Interviewer: A tryptophan stands out on one helix of our target, a bacterial phosphohydrolase, facing a 71-residue minibinder.

The target sequence is: MSSQIKDFPTVHDAYKFLRQLGASSKLIRHVTLVGEAADLLIAKLHQLSVSFNEDFVRLGVAFHDAGKILYPEELTAKGNNHELAGEELLIAHGVEPSLARCCRSHAQWEAMECSFEELLVALADTLWKGKRISQLETMVIERILGLCKRDYWELFVEMDSCFEAIASEGDLKLSRS

The starting binder is: SVSREALRAVLRMMRRWAKENGGSGSSEENLRLAAFFASLSDEELLEKIREALLKGKFNKMHDLMRAIMAQ

In silico complex, binder last:
Amino acid sequence: MSSQIKDFPTVHDAYKFLRQLGASSKLIRHVTLVGEAADLLIAKLHQLSVSFNEDFVRLGVAFHDAGKILYPEELTAKGNNHELAGEELLIAHGVEPSLARCCRSHAQWEAMECSFEELLVALADTLWKGKRISQLETMVIERILGLCKRDYWELFVEMDSCFEAIASEGDLKLSRS
Amino acid sequence: SVSREALRAVLRMMRRWAKENGGSGSSEENLRLAAFFASLSDEELLEKIREALLKGKFNKMHDLMRAIMAQ
Repeated sequence: MSSQIKDFPTVHDAYKFLRQLGASSKLIRHVTLVGEAADLLIAKLHQLSVSFNEDFVRLGVAFHDAGKILYPEELTAKGNNHELAGEELLIAHGVEPSLARCCRSHAQWEAMECSFEELLVALADTLWKGKRISQLETMVIERILGLCKRDYWELFVEMDSCFEAIASEGDLKLSRS
Repeated sequence: SVSREALRAVLRMMRRWAKENGGSGSSEENLRLAAFFASLSDEELLEKIREALLKGKFNKMHDLMRAIMAQ
């Protein structure tokens, strides 16, 4: 192999890596904003004492749009070429395959068997855009229900409010950008 | 018992879900569920949610949707 599996102690190491691969400032800003939504989800899960791999979520968010290095037009226009291209790009440069898979799973979560962490990456990306997707959100809530001692409807209301708060912030950020 | 706030949150989720699943690419079952929910006023759907939750326990939203349509 021409390279070893790369280690990313922090999300900033991931951003540096993406820049070395050719990521634009616009792409880095984009994934940083998605990371802010992810941090709010992570904070909520900490409040609920839910155990999960938060480092995977942060890195998955940083890497999910890596294919837009190769398809930069997809930053501002519809397209899905970046999904497979990003996964292949990251693997070719030593990113752990499970983490590189976020390039596909963030968009294709409905058609794939996804980990809880992968669903959180997808959810952060949708909420950052100001979008509420009921199917994805209920999948996440149902996973949380299995990991905490809460009444389902209390959890549902709490998570619905959390998602709305994040999505409302996303609308404001998009309207100002 | 389920609060009015919770019932309205469930209603909003089901309305979004129906928009997501009322088109091409959706399963036959999901198309029927989406059409059924679209045929109901908010007050009718709230009452059906309340009735279903009084009759049974649900830990998955999709099971609740099936139960509502099966009534």

How do they meet?

Designer: That tryptophan, Trp153, forms a hydrophobic patch with Phe156 and Val157, flanked by the target's polar Arg132, Ser134 and Asp160. The binder's first helix spans both regions, while its third and fourth reach Trp153. All structures and binding changes here are computed rather than measured, and reflect how a model rates each mutant's interface.

Interviewer: What impact does mutating the binder's Lys60 to Ala have?

Designer: Predicted binding is about the same, so the starting design remains the current lead. The loop lysine rests against the target's Glu142, whereas alanine only grazes Glu142 and Tyr152. The lysine's contact seems dispensable.

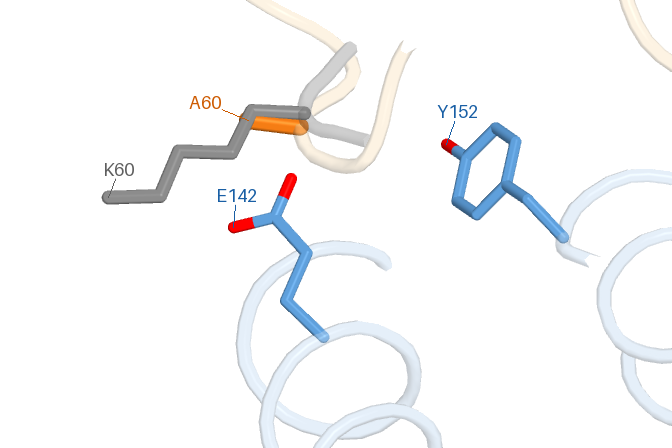
Lys60 to Ala near target Glu142 and Tyr152, with the old side chain gray, the new one orange and target residues blue. The close-ups each come from a single predicted structure, whose polar contacts are dashed; only those that persist from model to model count as bonds in the text.

Interviewer: Is Trp17 to Phe a neutral change?

Designer: No, it's predicted to be beneficial, and it joins the current lead. In the first helix, tryptophan lies against the target's Ser134 with a backbone hydrogen bond, while the smaller phenylalanine hardly reaches it. The binder's Met13 and Arg16 lose hydrogen bonds to Ser134, but Glu20 gains one, so the smaller ring may let that glutamate settle better.

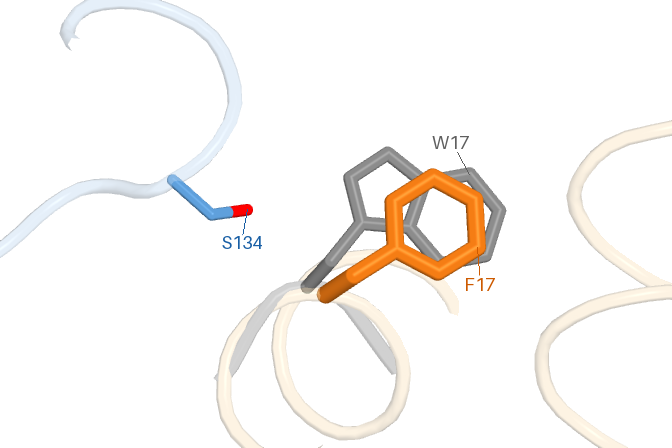
Trp17 to Phe beside target Ser134.

Interviewer: Does Arg16 to Lys hurt or help?

Designer: It hurts predicted binding badly, so arginine stays. From the first helix, Arg16 forms a salt bridge with the target's Asp160 and lies against Arg132 despite their like charges. The mutant has no reliable placement. Positive charge alone seems insufficient, perhaps because arginine's reach and flat guanidinium group matter.

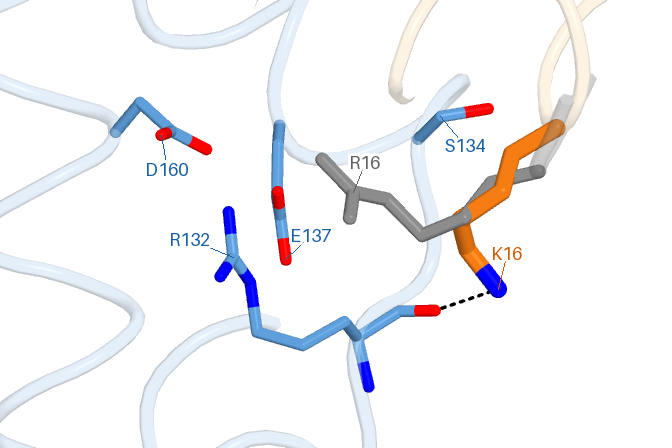
Arg16 to Lys among target Arg132, Ser134, Glu137 and Asp160.

Interviewer: How would binding shift with Leu64 to Tyr?

Designer: It is expected to weaken greatly. Leucine in the fourth helix touches the target's Trp153. Tyrosine keeps that contact, adds a hydrogen bond to it and reaches Tyr152, so the contacts don't explain the loss. Leucine stays.

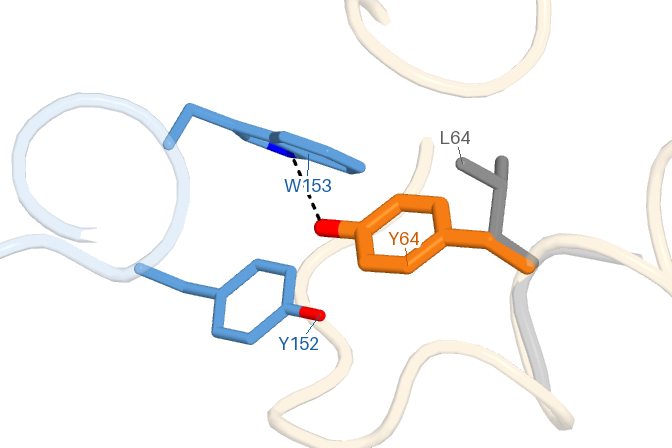
Leu64 to Tyr beside target Tyr152 and Trp153.

Interviewer: Does Glu20 to Trp do anything at all?

Designer: Yes, it sharply weakens predicted binding and is dropped. The first-helix glutamate sits against the target's Ile133 and Ser134, hydrogen bonding to the serine and to the backbone of Ser134 and Gln135. The mutant's position is uncertain, plausibly because a bulky indole cannot replace a carboxylate as a hydrogen bond acceptor.

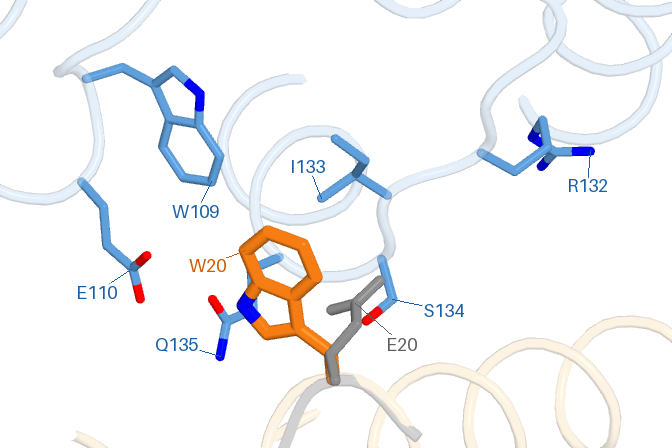
Glu20 to Trp, laid onto the earlier design's pose, near target Ile133, Ser134 and Gln135.

Interviewer: Would Phe17 to Met be a gain or a loss?

Designer: A predicted loss, so phenylalanine stays. Methionine restores close contact and a backbone hydrogen bond with the target's Ser134. The binder's Phe58 gains a backbone hydrogen bond to Trp153, while its Met61 loses contact with target Thr138 and Glu142. As with tryptophan, touching Ser134 more closely from here apparently brings no net advantage.

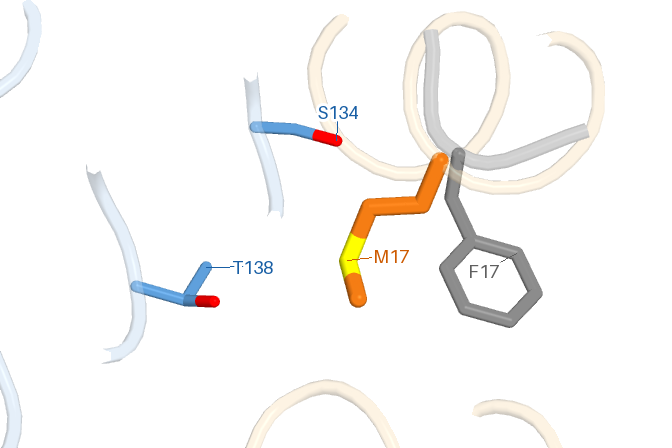
Phe17 to Met near target Ser134 and Thr138.

Interviewer: What does Ala6 to Leu do to binding strength?

Designer: Computed strength increases, making this mutant the current lead. The first-helix alanine only brushes the target's Val157, while leucine reaches both Val157 and Trp153, probably covering the hydrophobic patch better. The binder's Phe58 also settles against Trp153 with a backbone hydrogen bond, although Met13 and Met61 leave target Thr138, and Met61 loses its bond to Glu142.

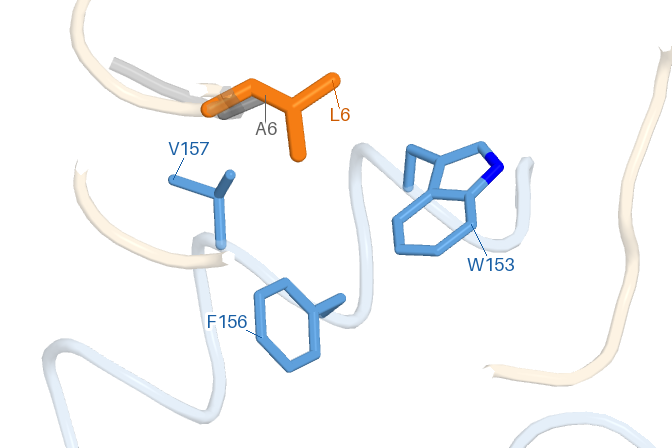
Ala6 to Leu beside target Trp153, Phe156 and Val157.

Interviewer: Is His62 to Arg neutral?

Designer: Yes, neutral in the prediction, and it isn't kept. Neither side chain makes lasting target contact from the fourth helix. The binder's Met61 regains its backbone hydrogen bond to target Glu142, without evident benefit.

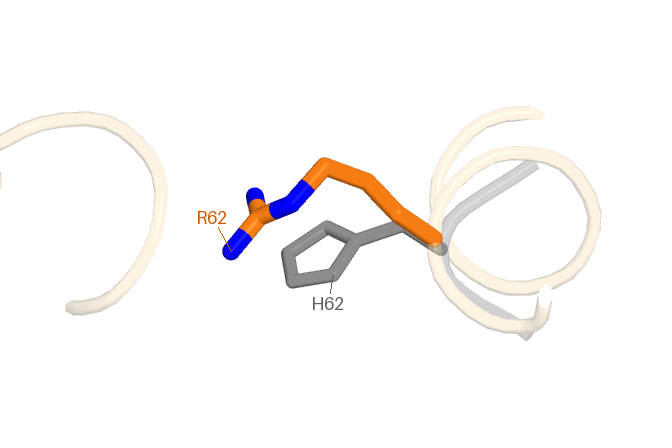
His62 to Arg, with no target residue close enough to draw.

Interviewer: Does Met14 to Phe help or hurt?

Designer: Neither, by the prediction, so methionine stays. Although this position is on the first helix, neither residue steadily engages the target, which probably explains the indifference.

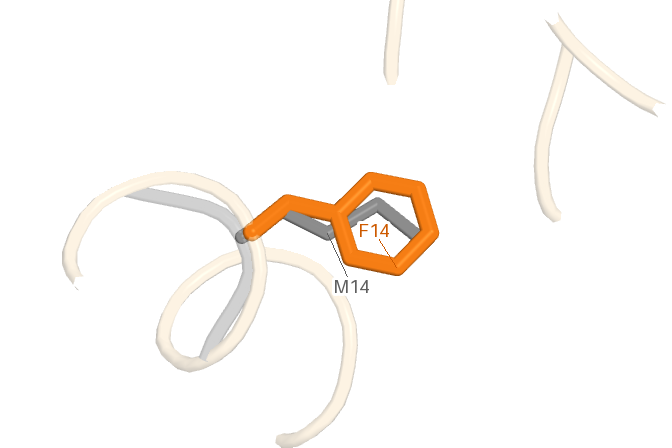
Met14 to Phe, with no target residue near enough to show.

Interviewer: How would binding respond to Arg16 to Tyr?

Designer: It is predicted to weaken, so the current lead holds. Tyrosine still lies against the target's Arg132 and finds a hydrogen bond to Glu164, but gives up the Asp160 salt bridge. That loss may be the cost, along with the binder's Phe58 no longer packing against Trp153 and its Arg12 nearing the positive Arg132.

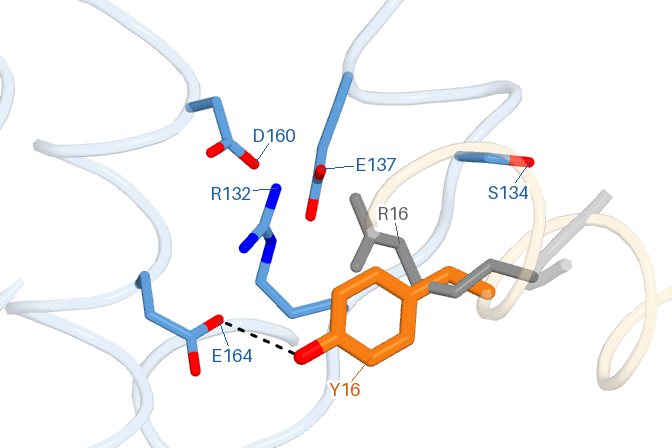
Arg16 to Tyr among target Arg132, Asp160 and Glu164.

Interviewer: Do Ser1 to Gln, Arg8 to Gln, Met13 to Phe and Lys60 to Asn do anything together?

Designer: Yes, they strengthen modelled binding, and all enter the current lead. Positions 1 and 8 have no stable target contact before or after, and position 60 only skims the surface. Phe13 keeps methionine's contacts with target Ser134 and Phe156, and the binder's Ala9 now meets Asp160. An aromatic ring may suit Phe156, but no single mutation can be credited.

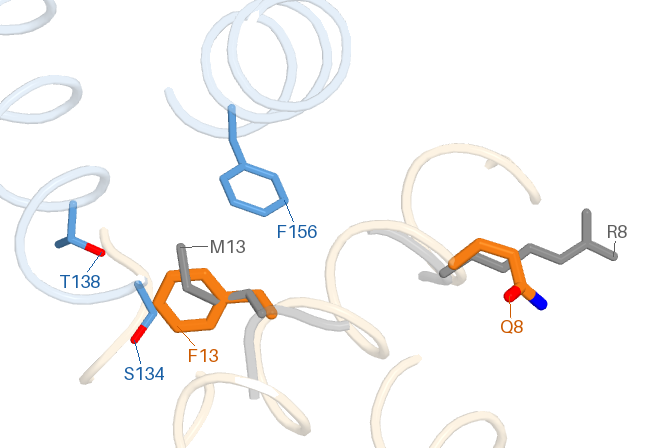
Met13 to Phe and Arg8 to Gln, with target Ser134, Thr138 and Phe156.

Interviewer: Would combining Leu6 to Tyr, Phe13 to Leu, Phe17 to His and Phe58 to Leu be a gain or a loss?

Designer: A large predicted loss, and none is kept. In the current lead, Leu6, Phe13 and Phe58 all touch the target's hydrophobic patch, while Phe17 grazes Ser134. The mutant cannot be placed with confidence. Disturbed packing is plausible, but the blame can't be divided.

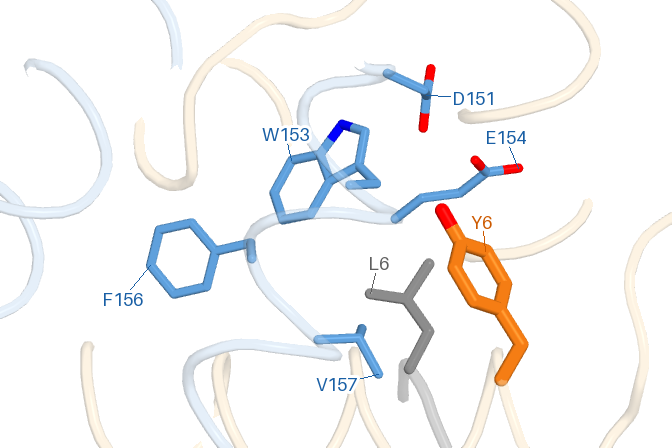
Leu6 to Tyr near target Trp153, Phe156 and Val157.

Interviewer: What is the joint impact of Phe13 to Trp, Arg16 to Asp, Glu20 to His and Met61 to Tyr?

Designer: Predicted strength falls steeply, so the current lead stands. Trp13 reaches more of the target and hydrogen bonds to Asp160, and Tyr61 retains contact with Trp153 and Phe156. But Asp16 trades the salt bridge for hydrogen bonds to target Ser134, and His20 loses the glutamate's contacts. Those polar losses may outweigh the added packing, though no mutation is isolated.

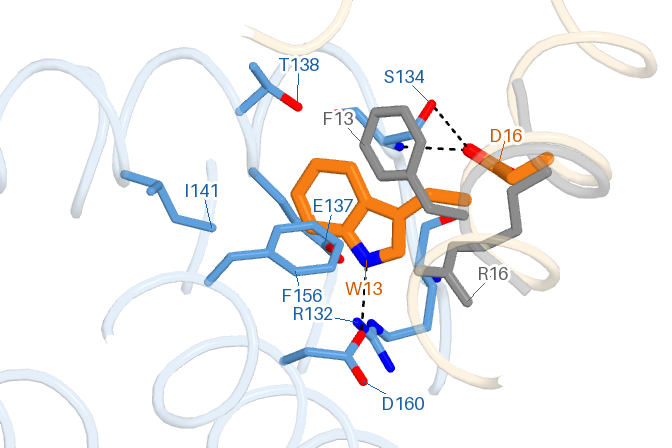
Phe13 to Trp and Arg16 to Asp among target Arg132, Ser134, Phe156 and Asp160.

Interviewer: Is Phe58 to Tyr neutral for binding?

Designer: Yes, it's computed to be about neutral, and phenylalanine stays. This loop residue keeps its backbone hydrogen bond to the target's Trp153 but loses the packing against it, suggesting that this packing alone matters little.

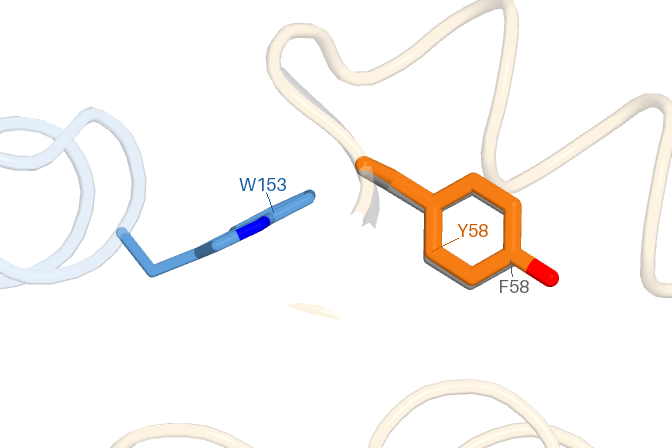
Phe58 to Tyr beside target Trp153.

Interviewer: Do Glu5 to Lys, Phe13 to Tyr, Arg16 to Gln and Leu64 to Met together hurt or help?

Designer: They hurt predicted binding and are dropped. Positions 5 and 64 still touch target Val157 and Trp153, respectively, and Tyr13 adds a hydrogen bond to Thr138. Gln16 bonds to the backbone of target Arg132 but lacks the Asp160 salt bridge, while the binder's Arg12 nears Arg132. That echoes the other Arg16 replacements, though any of these mutations could contribute.

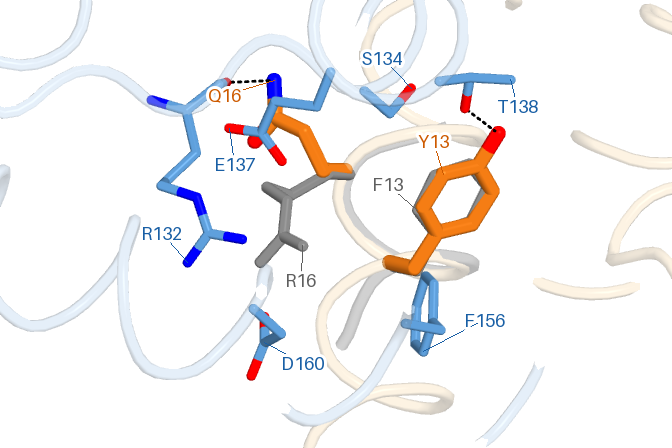
Arg16 to Gln and Phe13 to Tyr among target Arg132, Thr138, Phe156 and Asp160.

Interviewer: Which design comes out best overall?

Designer: The one carrying Ser1 to Gln, Ala6 to Leu, Arg8 to Gln, Met13 to Phe, Trp17 to Phe and Lys60 to Asn. Its predicted binding is far better than the start's, and its interface is confidently modelled.

Its sequence is: QVSRELLQAVLRFMRRFAKENGGSGSSEENLRLAAFFASLSDEELLEKIREALLKGKFNNMHDLMRAIMAQ

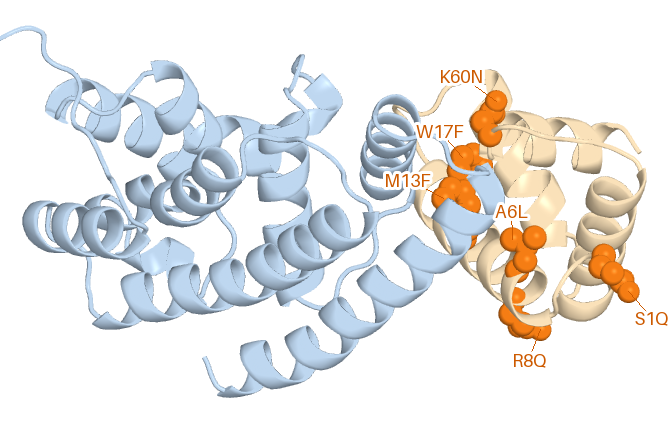
The final complex, with the target pale blue, the binder pale orange and side chains that differ from the start as orange spheres.

Interviewer: What does this target want from a binder?

Designer: The predictions favor hydrophobic cover for the target's Trp153, Phe156 and Val157, supplied by the binder's Leu6, Ala9, Val10, Phe13, Leu53, Met61 and Leu64, with a backbone hydrogen bond from Phe58. Beside that patch, they favor arginine at binder position 16, joining Arg12 in pairing with target Asp160, and glutamate at 20 to hydrogen bond with target Ser134 and Gln135. At 17 they prefer a lightly touching phenylalanine to tryptophan or methionine, while 14, 58, 60 and 62 tolerate the single mutations tried. They argue against tyrosine at 64, tryptophan at 20 and replacing Arg16, even with lysine.